Antibody changes against a Streptomyces anti-sigma factor antagonist

A leucine on a helix of the target, an anti-sigma factor antagonist from Streptomyces, sits among the heavy-chain loops of the starting antibody. Nearby, target arginines pair with acidic side chains, while the light chain covers a phenylalanine on a target loop. All structures and outcomes here are model predictions, and none comes from an experiment.

Target sequence: MTAPPLPHDPRPEDLPGCTLLTLPRDLDLGNCADLLAAVTRVVAERAGLLHILVLDLSGTAFMDSRGVRLIDDVRALLAPGTELRLVAVPDSLVLRVLTLTGLRRDVPVYDDLAEAVTGTCALLGERAPGQDPDAT

Starting antibody Fv: VH: QVQLQQWGAGLLKPSETLSLTCAVYGGSLSFDAWSWIRQPPGKGLEWIGEINSGGDTNYNPSLKSRVTMSVDTSKNQFSLKVSSVTAADTAVYFCARLDLSFFGMDVWGKGTTVTVSS VL: QSVLTQPPSASGTPGQRVSISCSGSSSKSRGFIVWWYQQLPGTAPKLLIFANNKRPSGVPDRFSGSKSGTSASLAISGLRSEDEADYYCAAFLSSLNAMVFGTGTKVTVL

This is the structural model for those sequences.
Amino acid sequence: MTAPPLPHDPRPEDLPGCTLLTLPRDLDLGNCADLLAAVTRVVAERAGLLHILVLDLSGTAFMDSRGVRLIDDVRALLAPGTELRLVAVPDSLVLRVLTLTGLRRDVPVYDDLAEAVTGTCALLGERAPGQDPDAT
Amino acid sequence: QVQLQQWGAGLLKPSETLSLTCAVYGGSLSFDAWSWIRQPPGKGLEWIGEINSGGDTNYNPSLKSRVTMSVDTSKNQFSLKVSSVTAADTAVYFCARLDLSFFGMDVWGKGTTVTVSS
Amino acid sequence: QSVLTQPPSASGTPGQRVSISCSGSSSKSRGFIVWWYQQLPGTAPKLLIFANNKRPSGVPDRFSGSKSGTSASLAISGLRSEDEADYYCAAFLSSLNAMVFGTGTKVTVL
């Protein structure tokens, strides 16, 4: 018998070339192993098609060293051609954690979800008719 | 176990610069973050700021213009400077480890009494 | 001064439960996570509670923390004479981008 998904499991949201996962309120010893397993499943289901994974921490109020390790493990999990991006609220406890641990130097952090995803999707699928500057 | 030993000049005149140093024993400055806290006589605790081994700082906004923190990884030490002191800076000053496992100040120095004379 | 308000004192007899409140000034509770520190007379503070309700190793389980919205509480059950101390909450306040200590509560054991 397979256990049902927990209420805390992130629900993936797919956009062209990227997947968004919203992380829970707390990232600590109590949930990070389950979260890593959930992220691993999401990435595996999209093998070869995922260019950007966005972890949205804007709803996360607290993280400890297990949360930092989760982000590092996710980064190590991704294929070389897949980029990891984070969303975190400016001047938040989470951003303070990312700064003090040095993780912010290794992973791009955006203060706005739209900035984390919109530019990538626009570049892959958007074309302005009659405004092509390519004149050779 | 991690222990902190702190020192610095305890008596200052107004306008001088307070300078305190905290040495880390039984651990590495590189694995955690480091804080300074002060307590005026008979008053509560006031957070001054924090620093990591990479030199990233965050300071109490009310003190920010006068505060500089630094690290010396080769000596496993971190330091506080407070410029232009007045009698309002008279306090016991504590260094503390900000443990990056749970982000609490879990190891504290014994404190250094700093008195700014009139 | 501080934007975290605590009662200035609290008291109880040995064996009783004492609760200390810690109130933030904002209705926005995102990122309001509380630490508690105990300061025995003449000593440096000691971390009692982190992340609202978690205890570091070595802290007795008669110390417990809770949070509701912008209000947090420290409870000391089975009060003992060695619990007579000053207690401070602390939180990272995003409006200040800073750690802030509460105003402090002196606990007296009667």

Antibody residues carry VH or VL for the heavy or light variable domain, and all other residues are the target's. Numbering is sequential along each chain, not by an antibody scheme. Each design is made from and compared with the reference, the best design so far.

1. Q: What does VH L100S, in CDR-H3, do to the starting design? A: Predicted binding is reduced. The leucine rests against target L100 and T101, whereas serine only grazes S65, and neighboring VH S101 loses its backbone hydrogen bond to S65. This position seems to need a larger nonpolar side chain to reach the helix.

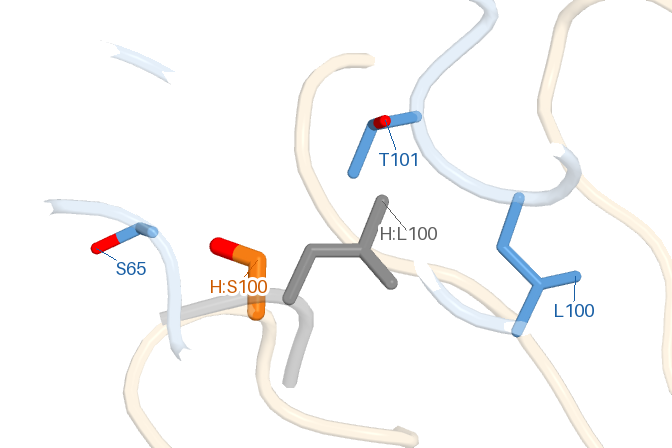
VH L100S beside target S65, L100 and T101, with the old side chain gray, the new one orange and the target's residues blue. Each close-up shows one of several predicted models, with close polar atoms joined by dashes; the text follows the consensus of the predictions, so the two can differ.

2. Q: How do VH F102W, VL G31S and VL F92L fare together? A: The design is far less likely to bind, by the model, which cannot place it reliably. In the reference, VL F92 in CDR-L3 covers target S92, L93 and R96, while the other changed positions contribute little contact. Losing that ring is a plausible cause, though not isolated here.

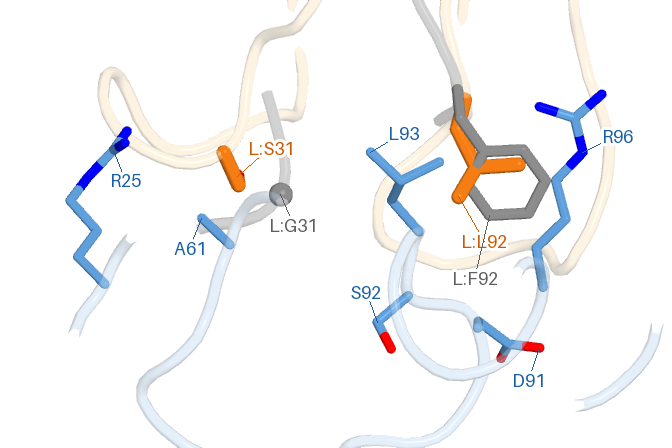
VL F92L and VL G31S with target R25, A61, D91, S92, L93 and R96.

3. Q: What follows from VL N97Q, in CDR-L3? A: It is computed to be strongly unfavorable. The asparagine lies against target D91. Glutamine carries the same amide one carbon farther out, but there is no dependable structure to show why that matters so much.

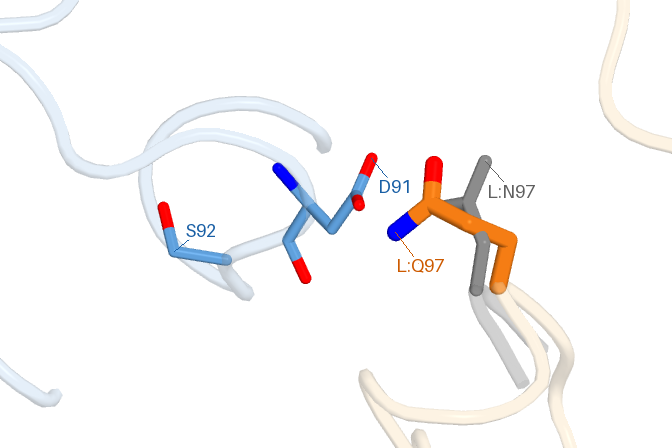
VL N97Q with target D91 and S92.

4. Q: What about VL G31T, VL F92N and VL N97F? A: Predicted binding is greatly reduced. The changes replace the side chains facing target D91, S92, L93 and R96, along with a glycine near A61. The new arrangement is uncertain, and no single change can be blamed.

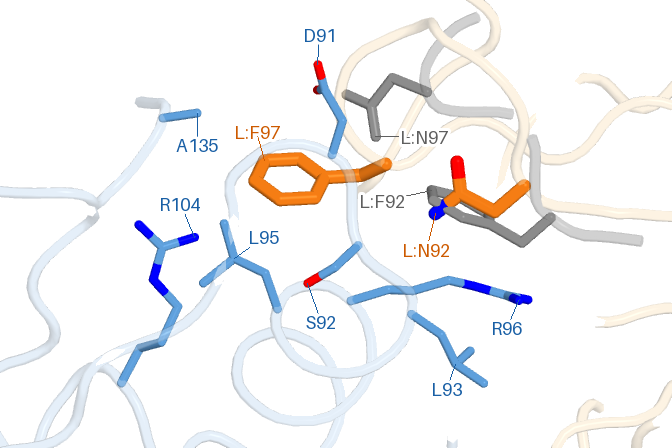
VL N97F and VL F92N with target residues including D91, S92, L93 and R96.

5. Q: How does VL F92M fare alone? A: It is computed to be highly unfavorable, and the complex cannot be placed with confidence. Methionine is nonpolar but flexible, so hydrophobicity alone appears insufficient. The surface formed by target S92, L93 and R96 probably suits a flat aromatic ring.

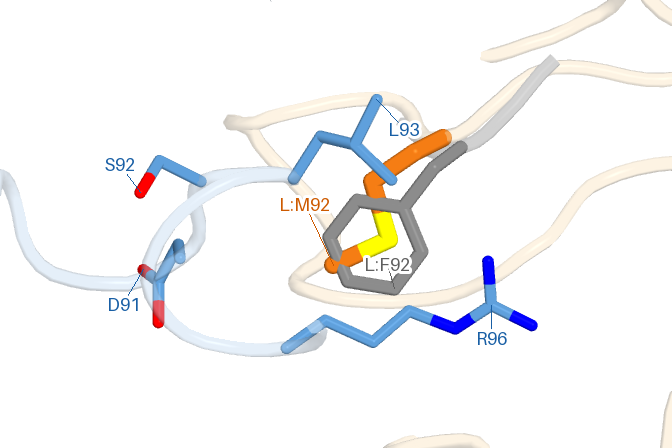
VL F92M with target D91, S92, L93 and R96.

6. Q: What does VL G31D do in CDR-L1? A: Predicted binding is improved, and this becomes the reference. Aspartate, like glycine, only brushes target A61. Elsewhere, VH N52 settles against target L100 and VL I33 leaves L93. These small shifts do not clearly explain the gain.

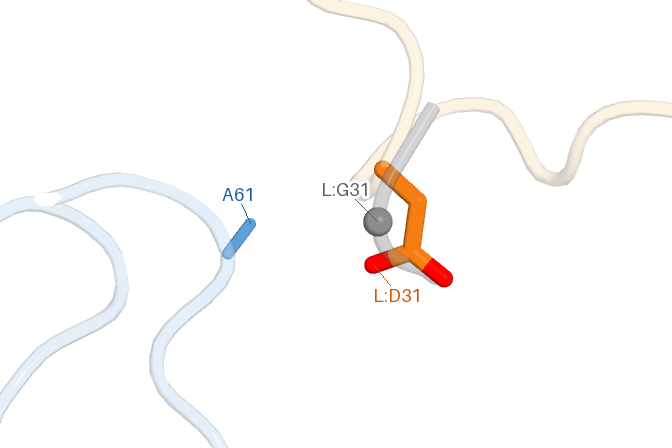
VL G31D beside target A61.

7. Q: What comes of VH G54P, VH S101T and VL N97S? A: Predicted binding is essentially unchanged, so the reference stays. Proline in CDR-H2 makes fuller contact with target R105, and threonine keeps the backbone bond to S65. Serine still touches D91 but lacks the asparagine's hydrogen bond. Gains and losses may cancel.

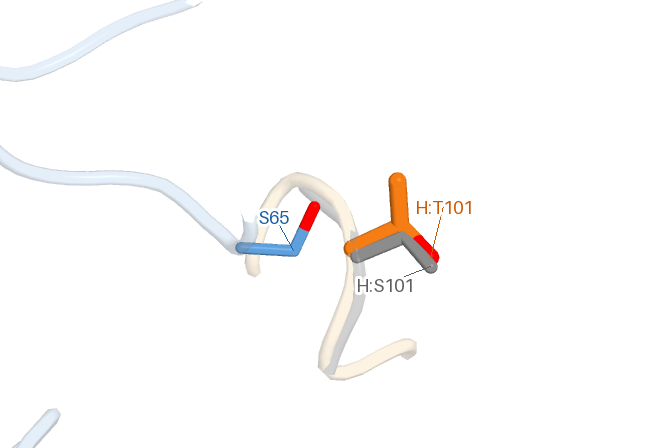
VH S101T beside target S65.

8. Q: And VH D56Y, VH S101K and VL R30I? A: By the model, this design is about as likely to bind as the reference, and it is not kept. Tyrosine trades a salt bridge with target R105 for contact with L100. Isoleucine stays against R25 but cannot make the arginine's hydrogen bond to G59. Lysine retains the bond to S65 that uses only main-chain atoms.

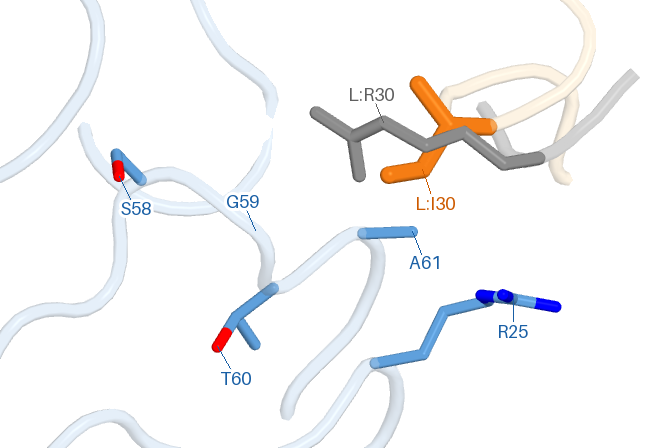
VL R30I with target R25, S58, G59, T60 and A61.

9. Q: What is the effect of VH N52Y, in CDR-H2? A: Predicted binding is sharply reduced. The asparagine nestles against target L100 and hydrogen-bonds to the backbone of T99 and L100. Tyrosine is probably too bulky for this close polar fit, although no reliable structure confirms it.

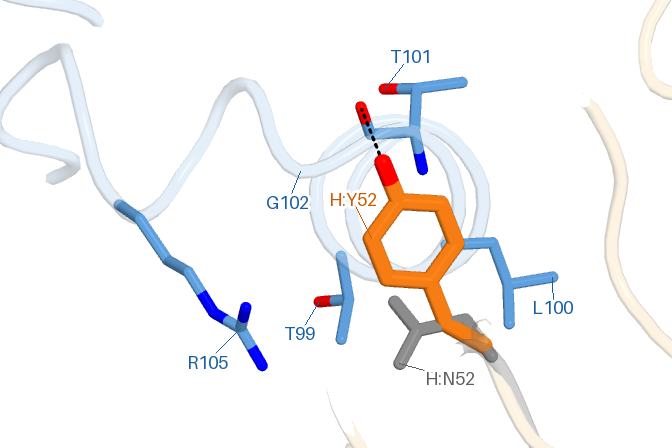
VH N52Y with target T99, L100, T101, G102 and R105.

10. Q: How do VH L100N, VH S101N and VL A51W fare? A: The combination is computed to be very unfavorable. Tryptophan in CDR-L2 reaches target D64 as well as F62, but VH F103 loses D64. VH N100 gives up the leucine's packing against target L100 and T101, and VH N101 bonds to S65 without the former backbone pairing. The lost helix contact echoes design 1, though its share is unknown.

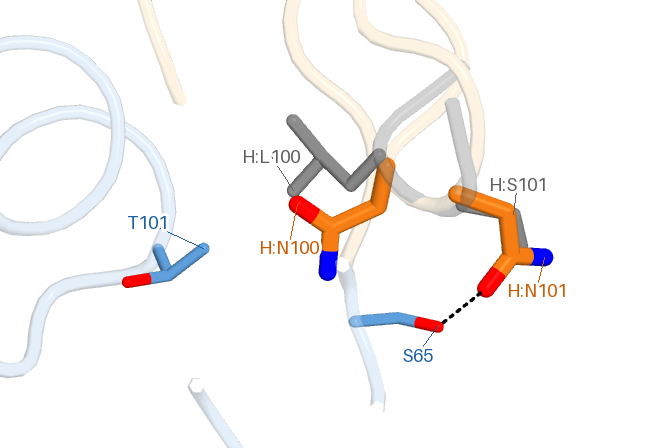
VH L100N and VH S101N with target S65 and T101, the old binder laid onto the new pose.

11. Q: What happens with VH L100F, VL F92V and VL S94D? A: The model finds this design less likely to bind. VH F100 keeps the helix contacts and takes over the backbone bond to target S65. Valine, however, touches R96 without reaching S92 or L93, and aspartate finds no lasting partner, perhaps because target D91 is also acidic.

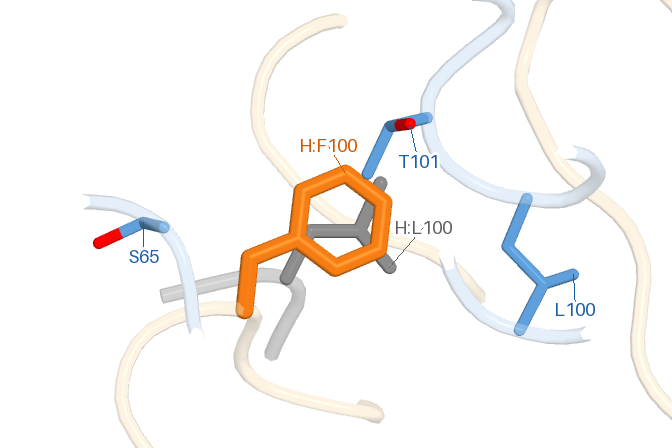
VH L100F with target S65, L100 and T101.

12. Q: What does VL S94R do in CDR-L3? A: Predicted binding is about the same, and the reference stands. Where serine only skims target D91 and S92, arginine stretches along V89 and D91 and hydrogen-bonds to the P90 backbone. VL R30 meanwhile loses its packing against R25, which may offset the added contact.

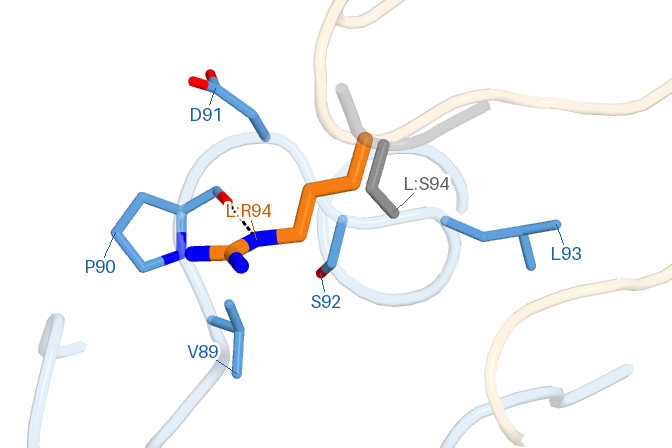
VL S94R with target V89, P90, D91, S92 and L93.

13. Q: How does VH L100F fare alone? A: It is computed to be favorable and joins VL G31D in the reference. Phenylalanine covers target L100 and T101, as leucine does, and the backbone bond to S65 moves to it from VH S101. The larger nonpolar side chain probably fills this spot better. That points to the VL changes as the trouble in design 11.

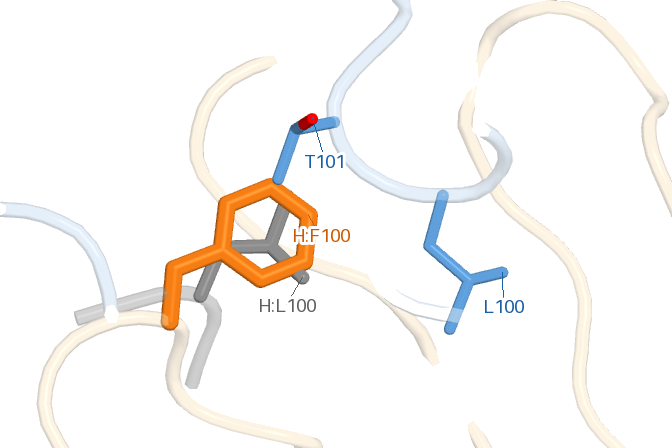
VH L100F with target L100 and T101.

14. Q: What about VH F100L, VL I33Y and VL M99N? A: Predicted binding is reduced. Tyrosine in CDR-L1 adds hydrogen bonds to target R25 and D26, but asparagine scarcely reaches R96, against which methionine rests. The salt bridge from VL K54 to D28 disappears, and leucine undoes the previous gain. The new hydrogen bonds apparently do not compensate.

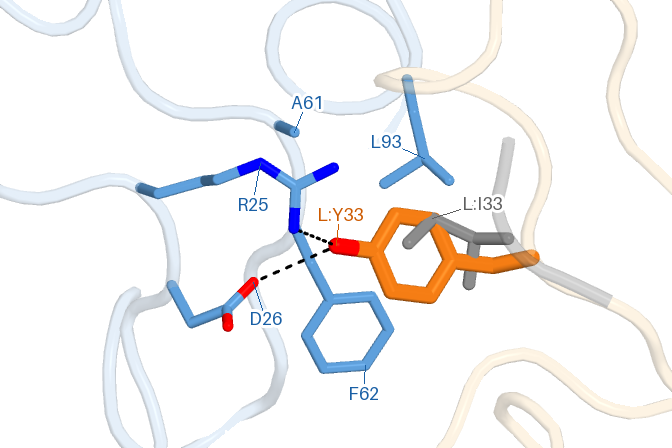
VL I33Y with target R25, D26, A61, F62 and L93.

15. Q: What follows from VL R30G, in CDR-L1? A: Predicted binding is little changed, and the arginine stays. Glycine gives up the packing against target R25 and G59 and the hydrogen bond to G59, but its backbone still bonds to R25. The side chain seems to add little overall.

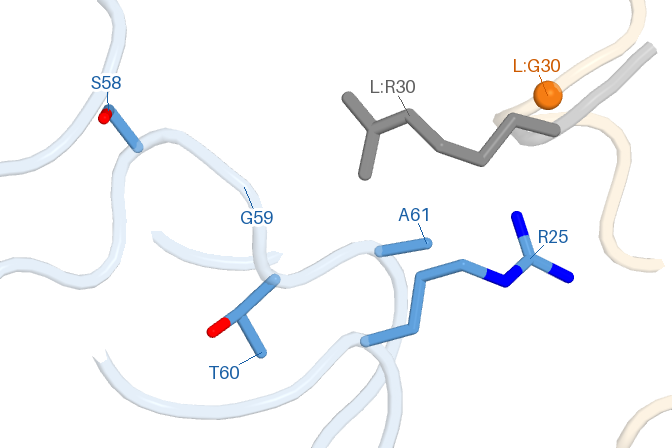
VL R30G with target R25, S58, G59, T60 and A61.

16. Q: What comes of VH N58F, VL A51R and VL S94R? A: This design is more likely to bind, by the model, and becomes the reference. Phenylalanine brings an idle CDR-H2 position onto target R96, T99 and L100. VL R51 keeps alanine's contact with F62 and forms salt bridges with D26 and D28, as VL K54 lets go of D28. VL R94 again lies along V89 and D91. Since that change alone makes little difference in design 12, the gain probably involves one or both of the others.

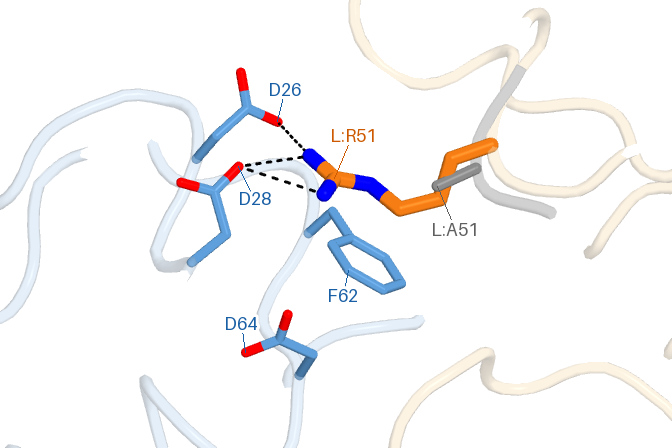
VL A51R with target D26, D28, F62 and D64.

17. Q: How do VH F102N, VL N97Y and VL M99W fare? A: Predicted binding is improved, and all three are kept. Tyrosine exchanges the asparagine's side-chain hydrogen bonds for packing across target D91 and R96, retaining a backbone bond to R96. Tryptophan reaches L93, where methionine by now has no stable contact, and VH N102 just brushes F62. Broader aromatic coverage may explain the gain, but no change is isolated.

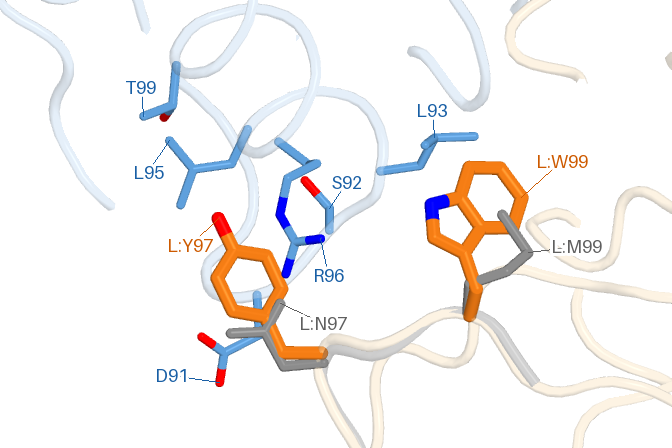
VL N97Y and VL M99W with target D91, S92, L93, L95, R96 and T99.

Design 17 is the best overall. Its interface is confidently modelled, and its predicted binding is greatly improved over the start. It carries VH N58F, VH L100F, VH F102N, VL G31D, VL A51R, VL S94R, VL N97Y and VL M99W.

Final sequence: VH: QVQLQQWGAGLLKPSETLSLTCAVYGGSLSFDAWSWIRQPPGKGLEWIGEINSGGDTFYNPSLKSRVTMSVDTSKNQFSLKVSSVTAADTAVYFCARLDFSNFGMDVWGKGTTVTVSS VL: QSVLTQPPSASGTPGQRVSISCSGSSSKSRDFIVWWYQQLPGTAPKLLIFRNNKRPSGVPDRFSGSKSGTSASLAISGLRSEDEADYYCAAFLRSLYAWVFGTGTKVTVL

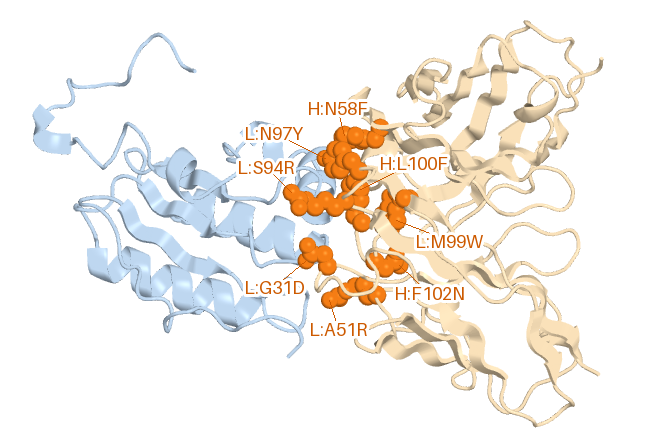
The whole final complex, with the target pale blue, the binder pale orange and side chains that differ from the start as orange spheres.

The predictions favor nonpolar cover around target L100, bordered by close polar contacts. At VH 100, phenylalanine is preferred to leucine, with its backbone bonded to S65. Compact VH N52 bonds to the helix backbone, and VH F58, introduced in a group, extends the cover. Acidic VH E50 and VH D56 meet R96 and R105, though the former is never varied and the latter is replaceable in one combination.

On the light-chain side, the predictions favor the VL F92 ring over target S92, L93 and R96, and aspartate at VL 31 for unclear reasons. VL I33 and VL W35 join VH F103 around target F62. A positive VL R51 facing D26 and D28, VL R94 along V89 and D91, and aromatic VL Y97 and VL W99 are favored only as parts of combinations.

The model argues against small polar residues at VH 100, tyrosine at VH 52, glutamine at VL 97 and losing the ring at VL 92. Contacts added or removed solely at VL 94 or VL 30 matter little, so the predictions favor keeping the close fit along the target helix before building outward.